Engineer: The target is a TlpA family protein disulfide reductase from Pseudomonadota, and the site spans helices and loops around its cysteine pair. The binder is a 72-residue minibinder.

Target: MINKYLAVCFGILFLTSTQGFAKPAPNFSLVNAAGTQVSLNDYKGKVVLIDFWASWCIPCRLSFPWMNDMQQKYQRQGLEVVSINLDKEPAERQRFLKKYNAKFTVLIDAEGKTPEQYKVLGMPTSYLLNRSGEIVTKHIGFKQSKTTQYEAEILAELNK

Starting binder: DDDDDDEEEEKLALLREYLIEQLRRRGSPLAKKVAAMSNEELRKLIKRVNPDNDSYGIPPEKIKKVIEILNQ

How do they meet?

Analyst: The binder's first helix lies across the target's hydrophobic I58, P59 and L62, with salt bridges to target E92 and K99, while a binder loop rests against target W56. Every structure and change in binding here is a prediction, not a measurement. Each step mutates the baseline, meaning the best design so far.

Engineer: Claim: E17Q/G57V is a better binder than the starting design. Agree or disagree?

Analyst: Disagree; it is predicted to bind far worse. In the binder's first helix, glutamine removes the charge that E17 pairs with target K99. In its loop, branched valine replaces a flexible glycine that grazes target W56. Either could hurt, but the variant has no reliable pose to separate them.

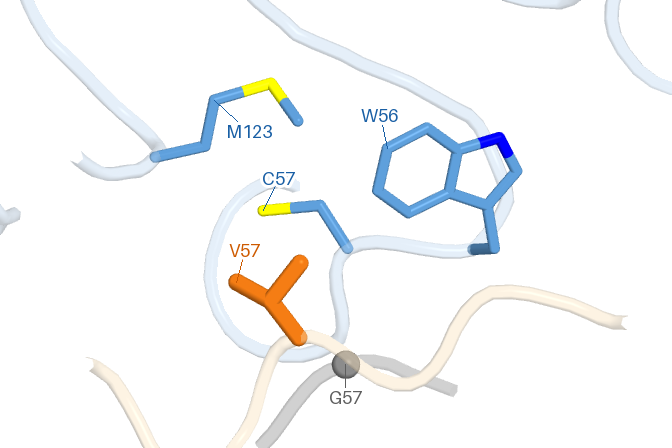
G57V near target W56, C57 and M123, with the old side chain gray, the new one orange and target residues blue. The close-ups each come from a single predicted structure, whose polar contacts are dashed; the text follows the consensus of the predictions, so the two can differ.

Engineer: Would E7D/L14R/E61D make the binder better?

Analyst: Probably not; it looks far worse, and its placement is uncertain. In the baseline, binder E7 hydrogen-bonds to the backbone of target Q144, and binder L14 sits against target I58, R61 and L62. Aspartate shortens the reach, and arginine may be repelled by target R61. Binder E61, in the fourth helix, only skims target K88.

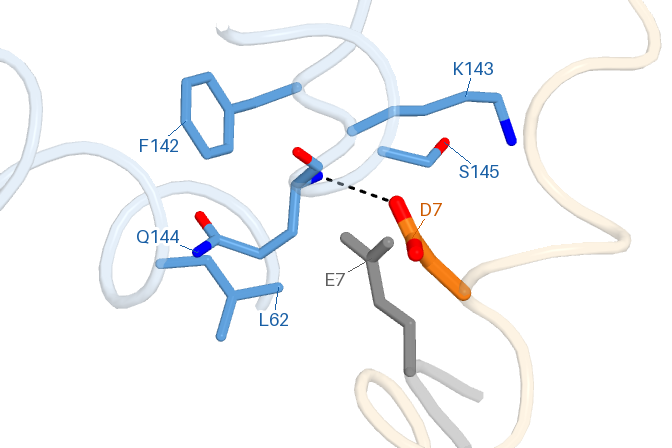
E7D with target L62 and F142 through S145.

Engineer: Does K11V/E17S/E21I reduce affinity for the target?

Analyst: Yes, predicted affinity drops sharply, and no dependable pose emerges. Binder K11 normally lies across target I58, P59 and L62, while binder E17 pairs with target K99, which E21 hardly reaches. Serine cannot keep that salt bridge, and beta-branched valine and isoleucine may weaken the first helix.

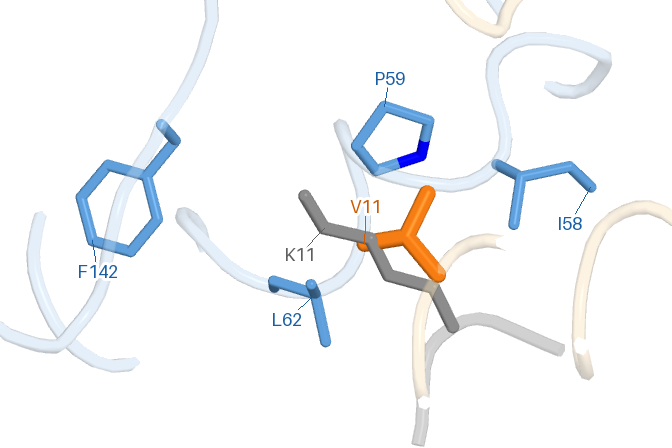
K11V with target I58, P59, L62 and F142.

Engineer: Is L14E/P59K better, worse or the same as the baseline?

Analyst: Far worse, by prediction. Binder E14 gains a salt bridge to target R61 and a hydrogen bond to Y100, but gives up leucine's packing against target I58 and L62. Those polar bonds may not repay the lost hydrophobic contact. In the binder's loop, K59 still touches target W56, though without proline's rigidity.

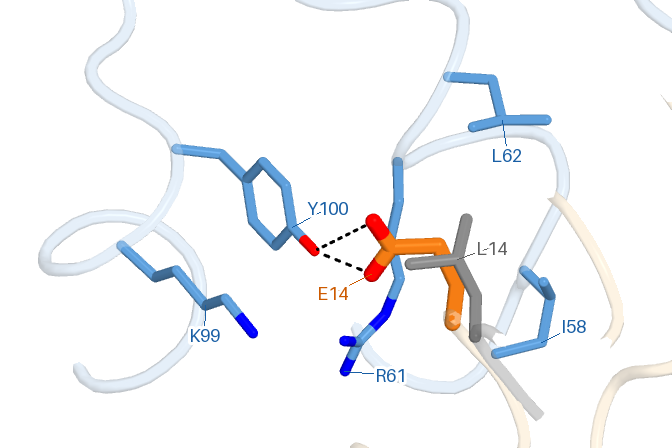
L14E with target I58, R61, L62, K99 and Y100.

Engineer: Assess whether E7Q/K11L/K47R damages binding.

Analyst: It doesn't; predicted binding improves greatly, and this becomes the baseline. Binder Q7 keeps its contact with target L62 and its bond to the Q144 backbone, trading other packing for a hydrogen bond to the target's F142 backbone. Binder L11 covers target I58, P59 and L62 as lysine does, but plausibly avoids the cost of holding a charge against that oily patch. Binder D3 also settles against target S145, while the third helix's position 47 has no lasting contact either way. No mutation can be credited alone.

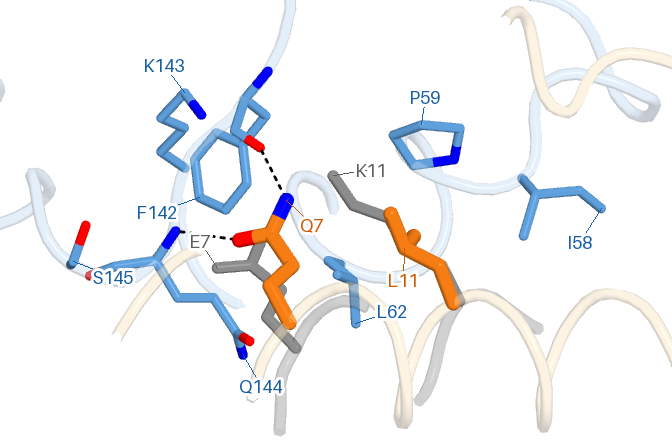
E7Q/K11L with target I58, P59, L62 and F142 through S145.

Engineer: Would D4S/E10Y/L15P outcompete this new baseline?

Analyst: No, it is expected to lose badly, with no trustworthy pose. Serine removes the charge binder D4 offers target K143. Binder E10 and L15 normally rest on target L62 and I58, respectively. Proline, lacking a backbone NH, may disrupt the first helix, though the other mutations could contribute.

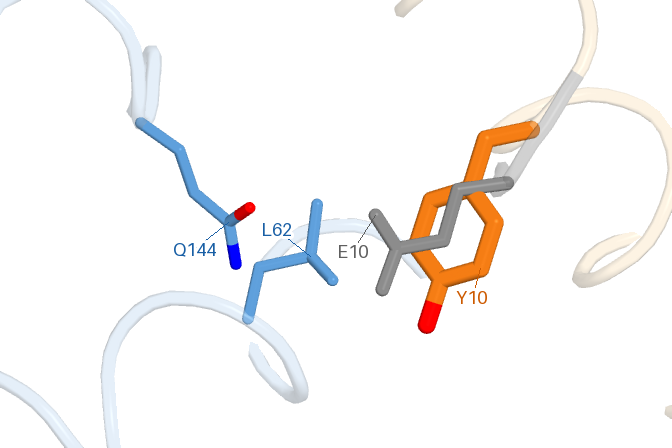
E10Y with target L62 and Q144.

Engineer: Claim: E10D/R25Q binds better than the baseline. Agree or disagree?

Analyst: Disagree; it is predicted to be about equal, so the baseline stays. The shorter binder D10 leaves target L62 and just brushes Q144. Binder Q25 loses arginine's salt bridge to target E92, but hydrogen-bonds to target R95 instead of crowding it with a like charge. Those effects may cancel.

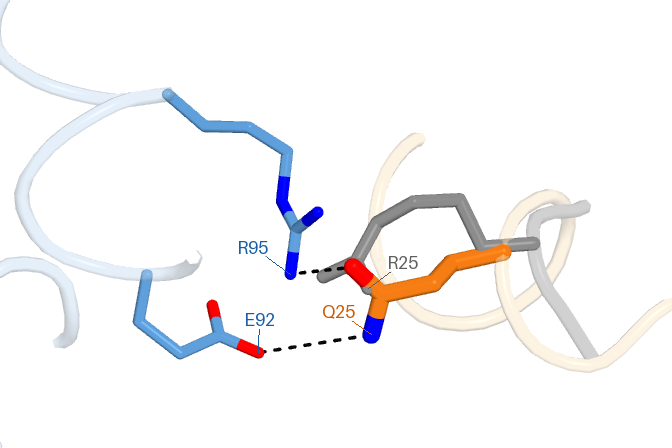
R25Q with target E92 and R95.

Engineer: Would L15F/P59D make the binder better?

Analyst: Probably not; it looks worse. Binder F15 still meets target I58, binder D59 still meets target W56, and binder Y56 even gains a backbone hydrogen bond with target I58. The contacts don't explain the decline.

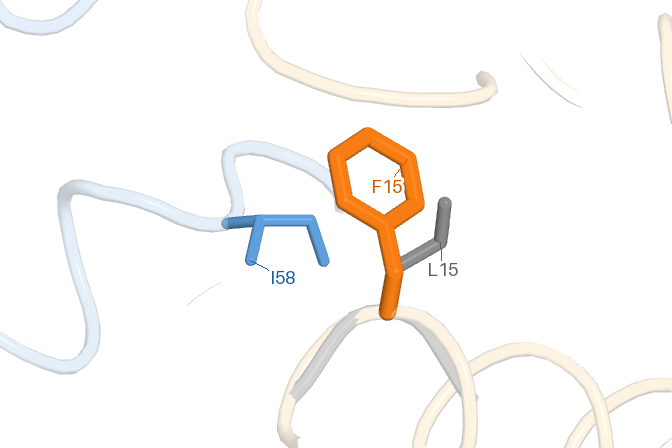
L15F with target I58.

Engineer: Does D3E/L14A reduce affinity?

Analyst: Yes, modelled affinity falls a long way. Binder position 3 touches target S145 before and after. Binder A14, however, loses leucine's packing against target R61 and L62, leaving a backbone hydrogen bond to R61. Alanine is probably too small for that space, making it the likelier cause.

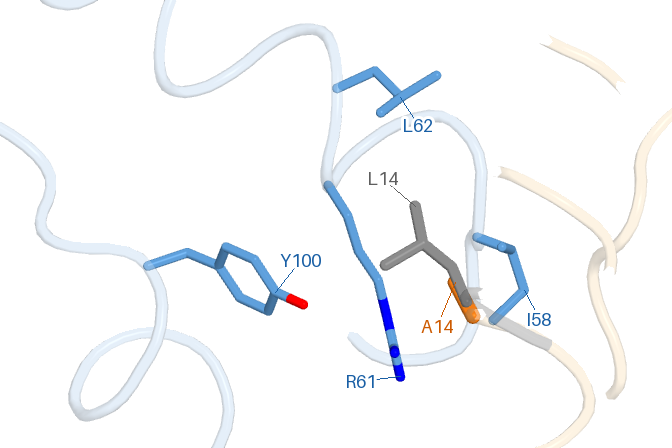
L14A with target I58, R61, L62 and Y100.

Engineer: Is E10D/L15K/E17Y better, worse or the same?

Analyst: Far worse in the prediction, which cannot place it reliably. Binder K15 puts a charge where leucine meets target I58, and binder Y17 cannot form the salt bridge to target K99. Since E10D is tolerated alongside R25Q, suspicion falls on these two.

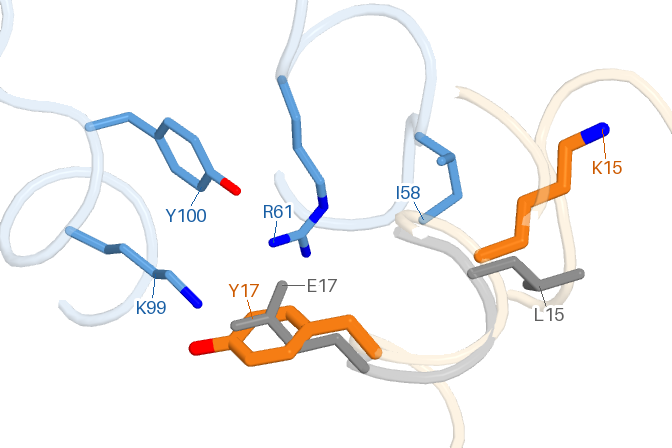
E17Y/L15K laid onto the earlier design's pose, with target I58, R61, K99 and Y100.

Engineer: Assess whether E10Y/R25F damages binding.

Analyst: It does; predicted binding suffers severely. Binder Y10 leaves target L62 and scarcely reaches Q144. Binder F25 loses the salt bridge to target E92 and only grazes R95. E10D/R25Q sheds similar contacts harmlessly, so the difference may lie in poorly buried aromatic rings or the missing hydrogen bond to target R95.

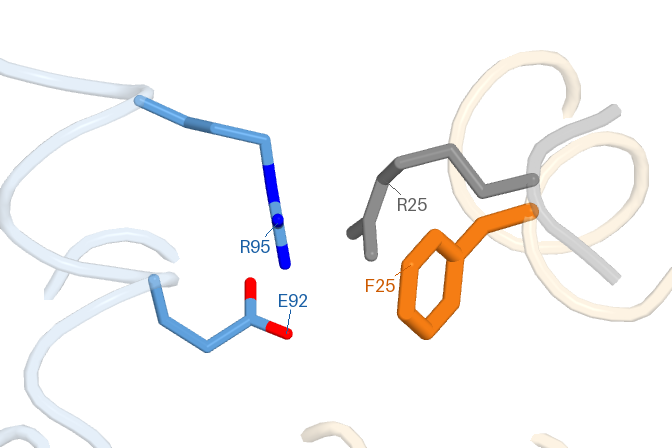
R25F with target E92 and R95.

Engineer: Would G57N/I58M, in the binder's loop, outcompete the baseline?

Analyst: Yes, plausibly; it is predicted to bind better and becomes the baseline. Both old residues only skim target W56. Now binder N57 nestles against target W56 and C57 and hydrogen-bonds to the backbones of target I58 and M123, while binder M58 bonds backbone to backbone with target W56. Asparagine's amide can both donate and accept hydrogen bonds, which seems to suit this exposed backbone, though the two mutations share the credit.

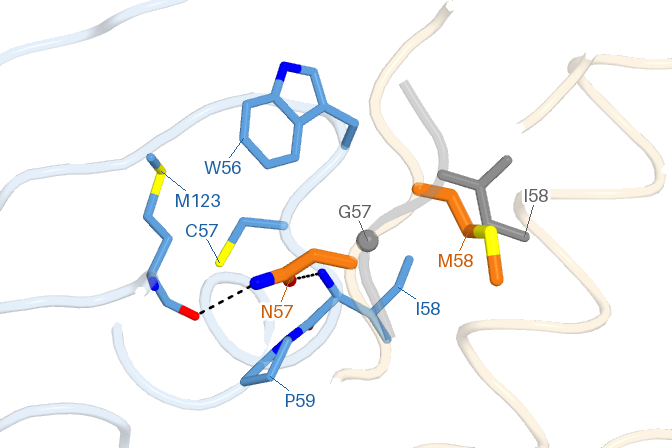
G57N/I58M with target W56, C57, I58, P59 and M123.

Engineer: Claim: D5E/L15V/I69V binds better than that baseline. Agree or disagree?

Analyst: Disagree; computed binding is about equal, and the mutations are not kept. Binder V15 preserves the hydrophobic contact with target I58, and binder positions 5 and 69 make no persistent contact. The salt bridge from binder D4 to target K143 disappears, suggesting it is dispensable.

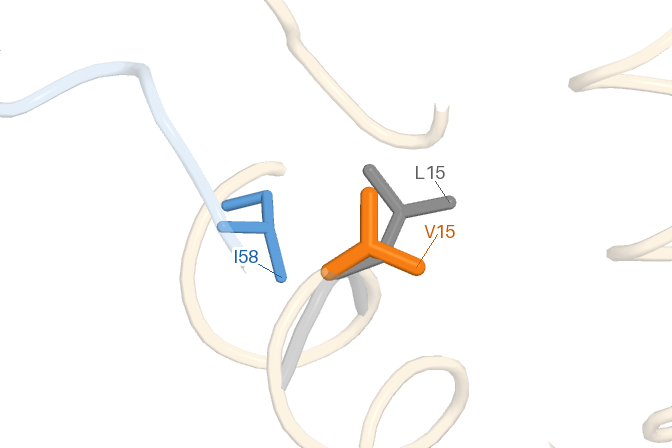
L15V with target I58.

Engineer: Would L15V/R24E/I46L make the binder better?

Analyst: Probably not; it looks unchanged, so the baseline holds. Valine again stands in for leucine against target I58. Binder positions 24 and 46, in the first and third helices, don't steadily engage the target, which may be why even a charge reversal is tolerated.

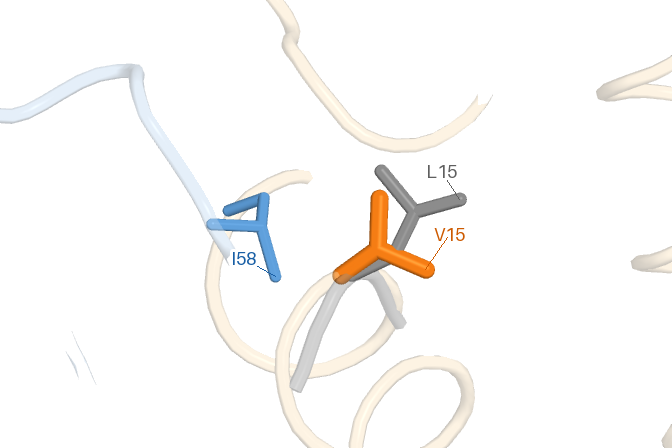
L15V beside target I58.

Engineer: Does L11F/L14V/M58F reduce affinity?

Analyst: Yes, the predicted loss is large. Binder F11 keeps target P59 and L62 but loses I58, while binder V14 touches target I58 instead of R61 and L62. Binder F58 retains the backbone bond with target W56. Nearby, binder N57 loses its hydrogen bond to target I58, while binder Y56 gains one and touches target P59. All three replacements are hydrophobic, so shape appears to matter too.

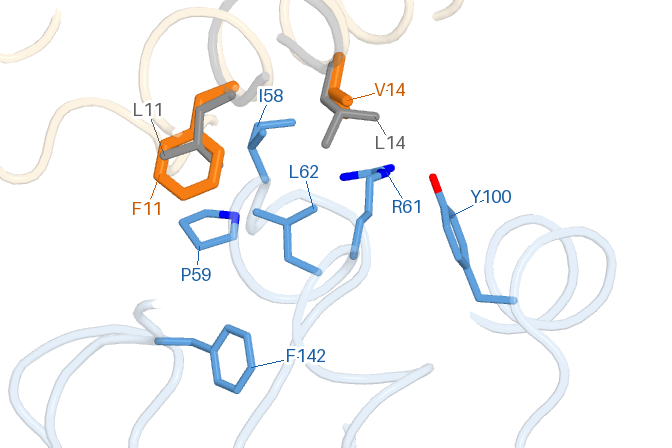
L11F/L14V with target I58, P59, R61, L62, Y100 and F142.

Engineer: Is E10L/L15V better, worse or the same as the baseline?

Analyst: About the same in predicted binding, so it is not carried forward. Binder L10 rests on target L62 as glutamate does, and binder V15 stays on target I58. Extra hydrophobicity at position 10 apparently adds little.

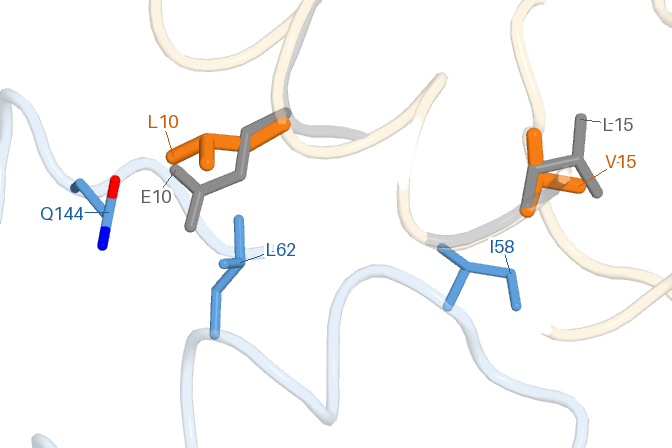
E10L/L15V with target I58, L62 and Q144.

Engineer: Which design is best overall?

Analyst: The one carrying E7Q/K11L/K47R/G57N/I58M. It is predicted to bind far better than the start, with a confidently modelled interface.

Final binder: DDDDDDQEEELLALLREYLIEQLRRRGSPLAKKVAAMSNEELRKLIRRVNPDNDSYNMPPEKIKKVIEILNQ

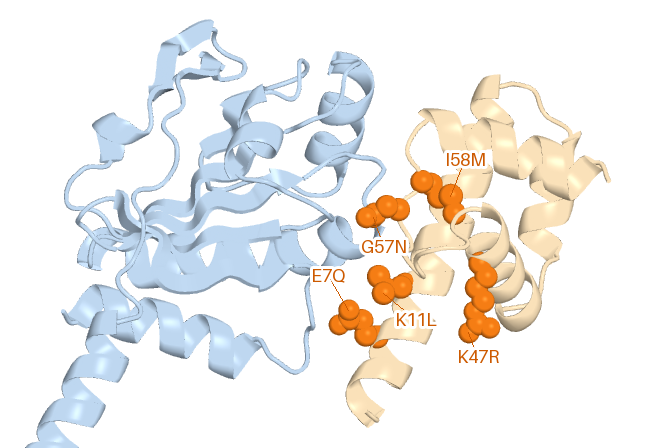
The final complex, with the target pale blue, the binder pale orange and side chains that differ from the start as orange spheres.

Engineer: What does this target want from a binder?

Analyst: The predictions favor leucines at binder positions 11 and 14, together covering target I58, P59, R61 and L62, with leucine or valine at 15. On either side, they favor amides that reach the target's backbone: binder Q7 for target F142 and Q144, and binder N57 for target I58 and M123. The favored design also holds binder Y18, M58 and P59 against target W56, and binder E17 against target K99.

They disfavor charged or smaller residues at binder position 14; proline, lysine or phenylalanine at 15; aromatics at 10, 11 and 25; and replacing binder E17 or P59. Because the mutations come in groups, each single-position preference remains an inference.